The target is a phosphotyrosine protein phosphatase I domain-containing protein from Eubacteriales.

Target sequence, possibly a single domain: MNILFVCTVNTCRSVMAEAIFNKIESENLIIAKSAGISIIKGSVVTENAAMEILNDLNIDIRGREAISINEDKLRDSDLVLTMTNYSREFIKENFPKYKEKIFSICEYAGVSGEILDPYGSSISVYEKIYRKLKGLMPIVLDKIKEEGRA

Starting minibinder: MSNVSPEDVEYLLRFQAEANRDDKLFYEFYHHFKRFMARNPEAKELYEEIKAILGAVAALAMVSDLIESDDPKYQRLLQLLIEAVKEFEAERQ

Backbone model:
């Protein structure tokens, strides 16, 4: 089973989500990847995002290049989780045949709010976003297991 | 590049960077560009053709490819995209 986490640029939020999910899903039955709606070619994971992942998960992804979303990635994914409601609506409108597998992460987890872009903010804002995503991933994983048995 | 001024390319790149950091702005421009294409069949035709080749999801996701290409169709779409951005920015004042 394949999950795609999506943010706009794929240098922070969706990269964090991918790393956290793959760390807690230890059975290799559910594989998370991430992509961006509008990347700048050659951009890489932000230092702040990479350090949160390194410090918590002991995984060094510094230098990871942003990956662009496309139809193949949507087709090959069983579930698509966006960071914001705007990104959810954008992908649904641009790829309506995949709309049934596209949710925001907060919507899917059954919690209010969104995961807003921390860019230009202090390191403490990056830490808050990371902790929020880390809290959501067990809920996401449990829901996937429930739906995968239906 | 040869069909648009360096100033217009810089303007587009600044707008792209801003929109990539603001999901509301990105989404509002996405809808503006759809309206622009509804009024401009040339833009719609070029966009759909080049979108299919690149596998892109939005015009702002094509910017680097449009700037880097010598293909006249890519350069023409780049020009039309810049026009759409200028129109959008003028309406937001």

All structures and binding effects described here were predicted by computation, and none was measured.

## Variant 1: V57S+A58S

V57S+A58S, in the loop before the binder's fourth helix, was predicted to be tolerated, leaving the starting design as the template. V57 had rested against the target's I37, I69, F90 and F95. Serine kept the F95 contact and hydrogen-bonded to the backbone of I37, while its own backbone bonded to the target's N94. Binder S58 touched F90 as alanine had. The new polar bonds may have offset the lost hydrophobic contact.

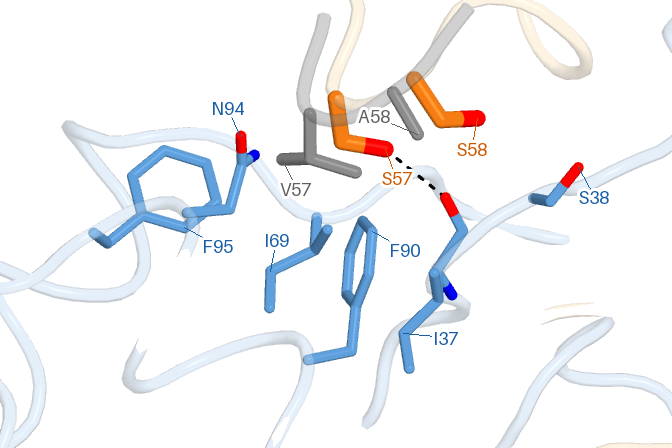
V57S+A58S, with old side chains in gray, new ones in orange and target residues I37, S38, I69, F90, N94 and F95 in blue. In every panel, a dashed line is a polar contact in that particular model; only those that persist from model to model count as bonds in the text.

## Variant 2: N20K

In the binder's first helix, N20K was predicted to be severely damaging. Asparagine had fitted against the target's T8, V9 and S38, hydrogen-bonding to both the side chain and backbone of S38. With lysine, no reliable complex could be modelled. A long, charged side chain probably could not reproduce the close-range bonds of a compact amide.

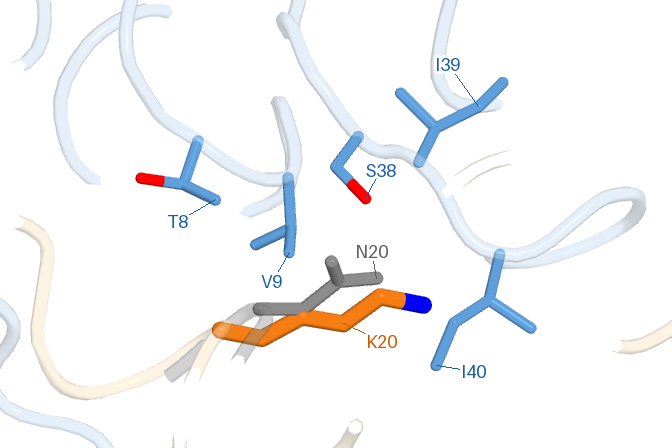
N20K beside target residues T8, V9, S38, I39 and I40.

## Variant 3: D23T

Heavy damage was predicted for D23T, in the binder's second helix. Aspartate had hydrogen-bonded to the target's T8, T84 and S87 and lain against T84 and Y86. The threonine variant's placement was too uncertain to interpret, but a single hydroxyl is plausibly a poor substitute for a carboxylate that accepts bonds from several directions.

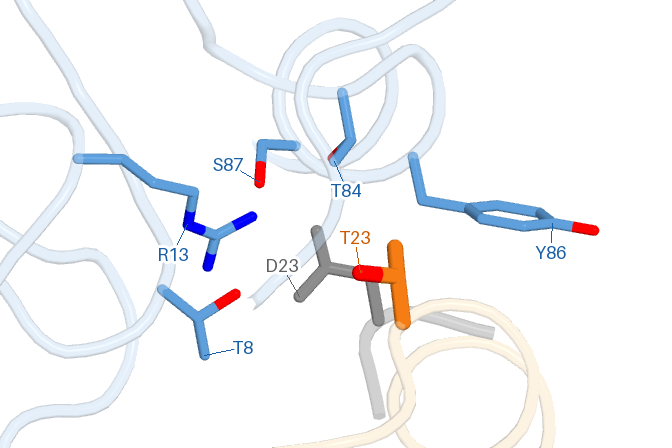
D23T among target residues T8, R13, T84, Y86 and S87.

## Variant 4: R21L

R21L, in the binder's first helix, was predicted to be damaging. Arginine had formed a salt bridge with the target's D117 and leaned on Y119, whereas leucine kept only the Y119 contact. Binder D23 gained a salt bridge to the target's R13, which apparently did not compensate for losing the polar link to D117.

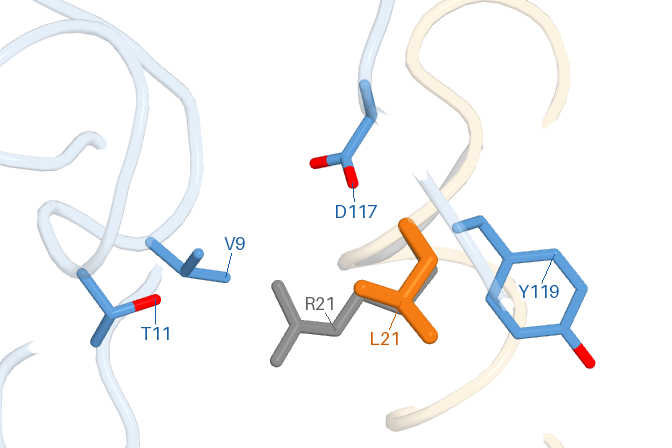
R21L near target residues V9, T11, D117 and Y119.

## Variant 5: D23M+Y27V

The second-helix pair D23M+Y27V was predicted to be highly damaging. Methionine removed the carboxylate that had bonded to the target's T8, T84 and S87. Valine removed a ring that had spanned the target's Y86, E89, F90 and E93, along with its hydrogen bond to E93. No dependable binding arrangement emerged, and the damage could not be divided between the mutations.

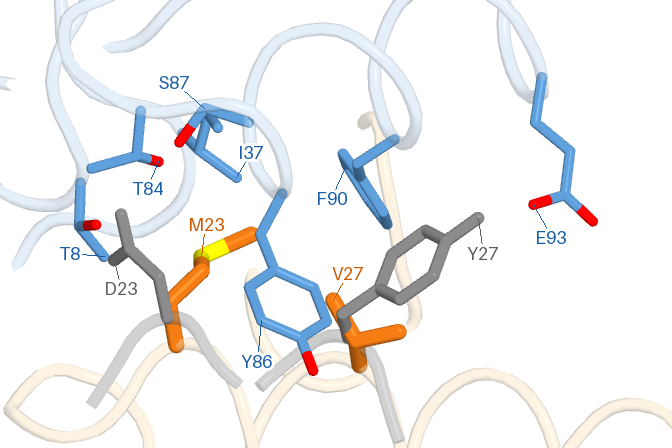
D23M+Y27V with target residues T8, I37, T84, Y86, S87, F90 and E93.

## Variant 6: R21M

R21M was predicted to be damaging. Like leucine at this binder position, methionine stayed against the target's Y119 but gave up the salt bridge to D117. A flexible chain closer to arginine's shape was not enough, suggesting that the polar end mattered.

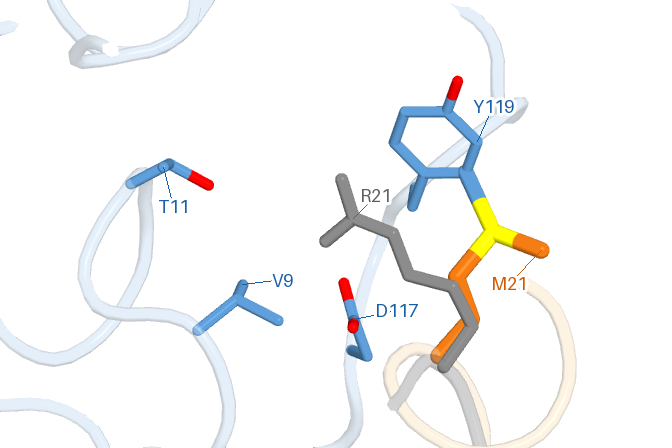
R21M alongside target residues V9, T11, D117 and Y119.

## Variant 7: H31K+S64Y

H31K+S64Y was predicted to be strongly advantageous and became the template. In the binder's second helix, lysine replaced histidine's hydrogen bond to the target's E93 with a salt bridge. In the fourth helix, serine had only grazed the target's K41, while the larger tyrosine settled against I40.

Elsewhere, binder D23 paired with the target's R13, binder F26 reached T8, and binder Y30 hydrogen-bonded to E93. The binder lost its D23 contact with Y86, its V57 contact with F90 and its E68 salt bridge to K41. Both charge pairing and added hydrophobic contact could have helped, but neither mutation was tested alone.

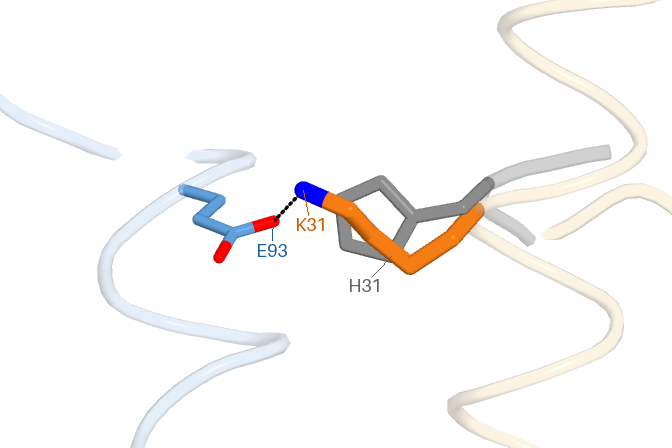
The H31K mutation and target residue E93.

## Variant 8: F26H

F26H, in the binder's second helix, was predicted to be tolerated, and the template was unchanged. Phenylalanine had contacted the target's T8, I37, S38 and F90, and histidine retained all but I37. Binder V57 shifted from I37 to F90, and the backbone of binder A61 bonded to S38. Binder N20 lost touch with T8, and binder R21 lost its D117 salt bridge. A smaller, more polar ring seemed able to fill much the same role, with the surrounding changes roughly balancing.

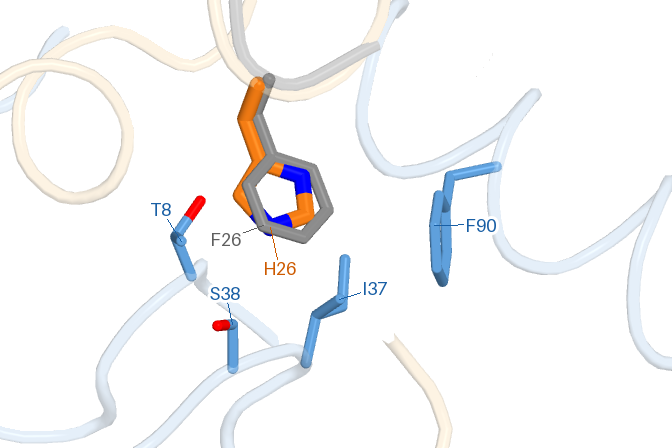
F26H amid target residues T8, I37, S38 and F90.

## Variant 9: R21H

The prediction for R21H was advantageous, and it joined H31K+S64Y in the template. Histidine exchanged arginine's salt bridge for a hydrogen bond to the target's D117, and its ring nestled against V9, D117 and Y119. Given the leucine and methionine results, this site appeared to reward a polar bond to D117 without requiring a salt bridge. The added V9 contact may explain histidine's edge over arginine.

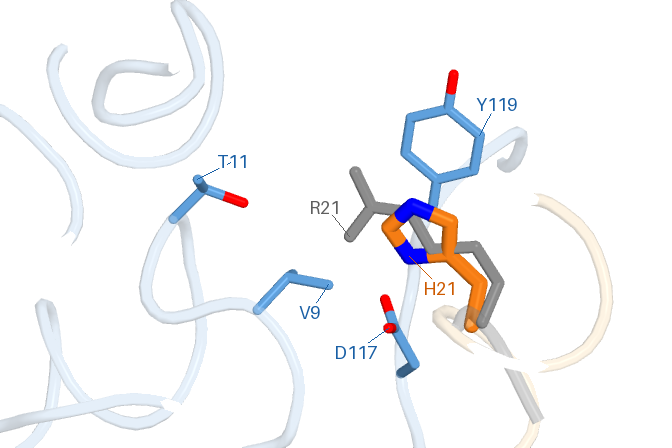
R21H against target residues V9, T11, D117 and Y119.

## Variant 10: D23E

Although chemically conservative, D23E was predicted to be severely damaging. Glutamate preserved the hydrogen bonds to the target's T8, T84 and S87 and the salt bridge to R13, but brought its negative charge close to the target's D117. Binder F26 also lost contact with T8, and binder Y30 no longer pressed against E93. The extra methylene probably introduced repulsion and disturbed the neighbouring fit. Together with D23T, this suggested that both charge and length mattered.

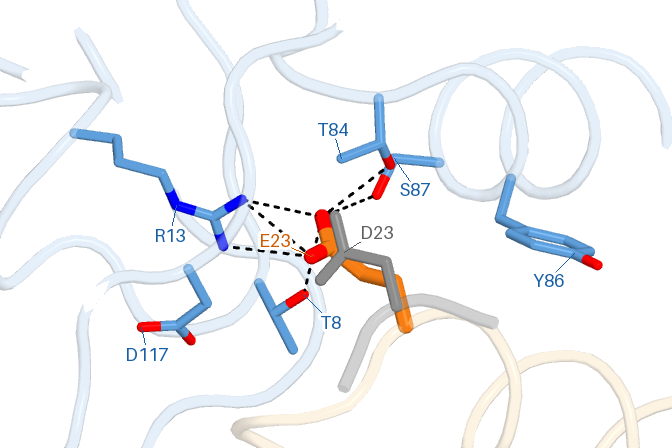
D23E surrounded by target residues T8, R13, T84, Y86, S87 and D117.

## Variant 11: Y27F

Removing a hydroxyl from the binder with Y27F was predicted to be very damaging. The ring still covered the target's Y86, E89, F90 and E93, but the hydrogen bond to E93 was gone. A new salt bridge from binder K34 to E93 did not rescue the variant. The hydroxyl therefore seemed important, perhaps because it satisfied a carboxylate partly shielded from water by the ring.

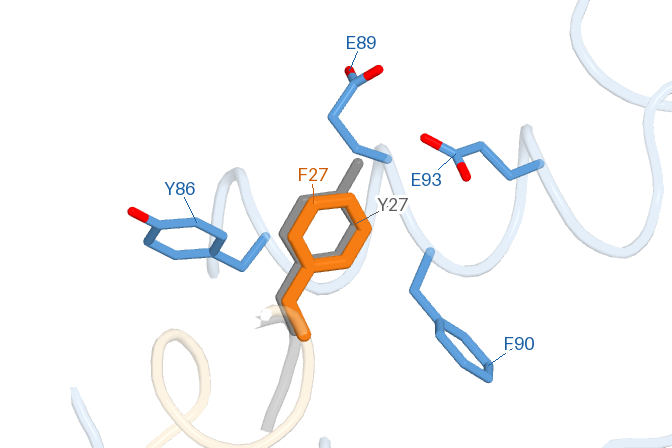
Y27F facing target residues Y86, E89, F90 and E93.

## Variant 12: N20F+Y30N

A large loss in predicted binding made N20F+Y30N damaging. Binder F20 touched the target's V9, S38 and I40 but could not form asparagine's hydrogen bonds to S38. In the second helix, Y30 had lain against the target's F90, E93 and N94 and bonded to the latter two, while the shorter N30 reached only F90.

Binder K31 also lost its E93 salt bridge, binder A58 left F90, and binder V57 traded I37 for F90. Hydrogen bonds disappeared at both mutated sites, so either could have driven the result.

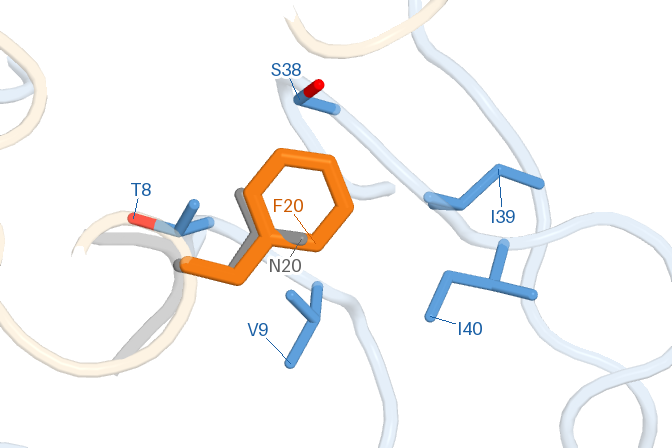
The N20F mutation with target residues T8, V9, S38, I39 and I40.

## Variant 13: F26N+Y27L

F26N+Y27L, replacing adjacent rings in the binder's second helix, was predicted to be highly damaging. N26 hydrogen-bonded to the target's Y86 but abandoned phenylalanine's contacts with T8, I37, S38 and F90. L27 touched only Y86 and lost the hydrogen bond to E93.

Binder N20 slipped off T8, binder H21 no longer lay against D117, and binder D23 lost its bond to T84. New contacts from binder K34 to E93 and from binder V57 to F90 and N94 were insufficient. Lost aromatic surface was a plausible cause, although Y27F had shown that losing the hydroxyl alone could be very costly.

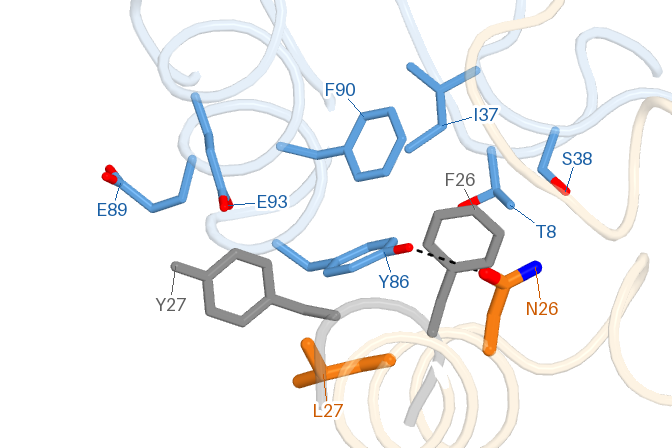
F26N+Y27L with target residues T8, I37, S38, Y86, E89, F90 and E93.

## Variant 14: K34E

The charge reversal K34E, further along the binder's second helix, was predicted to be tolerated and was not carried forward. Lysine had made only marginal contact with the target's E93. Glutamate placed a like charge nearby with little effect, possibly because this peripheral side chain remained exposed to water.

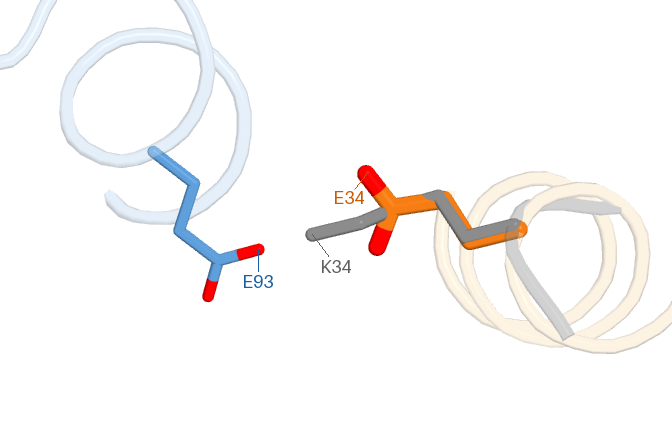
K34E near target residue E93.

## Variant 15: H21V

H21V was predicted to be strongly damaging. Valine still touched the target's D117 and Y119 but lost histidine's hydrogen bond to D117 and its contact with V9. Binder K31 also lost its salt bridge to E93. As with leucine and methionine, a nonpolar side chain seemed unable to satisfy this site.

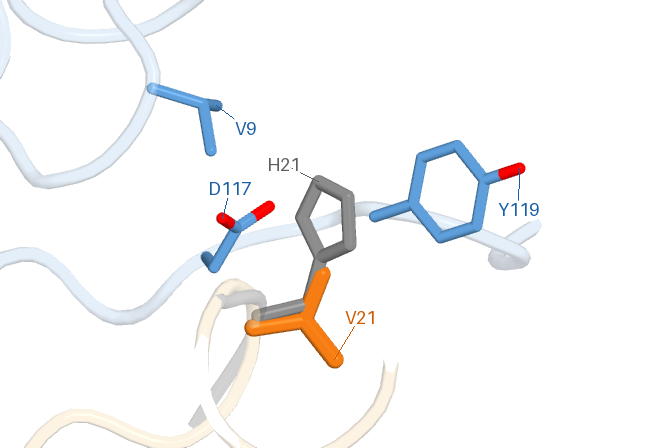
H21V next to target residues V9, D117 and Y119.

## Final design and target preferences

The best design was variant 9, carrying R21H+H31K+S64Y. It was predicted to bind much better than the starting design, with a confidently modelled interface.

Final sequence: MSNVSPEDVEYLLRFQAEANHDDKLFYEFYKHFKRFMARNPEAKELYEEIKAILGAVAALAMVYDLIESDDPKYQRLLQLLIEAVKEFEAERQ

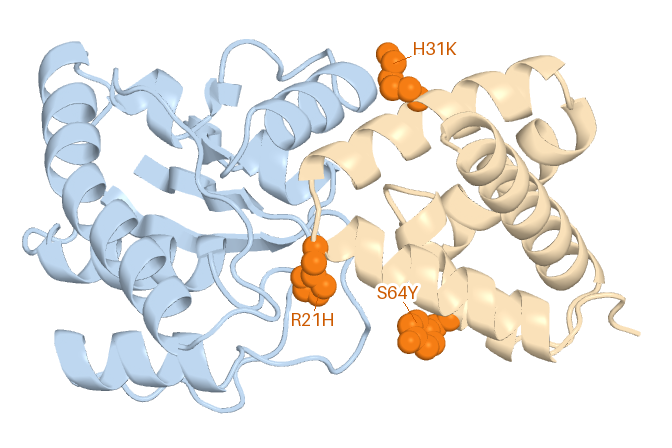
The final complex, with the target in pale blue, the binder in pale orange and side chains that differ from the start as orange spheres.

The predictions favored precise polar contacts from the binder's first and second helices. Position 20 suited a compact asparagine bonding to the target's S38. Position 21 wanted a polar partner for the target's D117, preferably a histidine that also reached V9 and Y119. Position 23 favored aspartate, whose short carboxylate engaged the target's T8, R13, T84 and S87.

Around the target's F90 and E93, the predictions favored a ring at binder position 26, either phenylalanine or histidine, and tyrosine with its hydroxyl at 27. Binder Y30, K31 opposite the target's E93, and Y64 against its I40 were also worth keeping, though their support came only from paired mutations. Binder positions 34, 57 and 58 accepted the changes tried.

The substitutions to avoid, on these predictions, were lysine at binder position 20, aliphatic side chains at 21, longer or uncharged replacements at 23, and any loss of the hydroxyl at 27.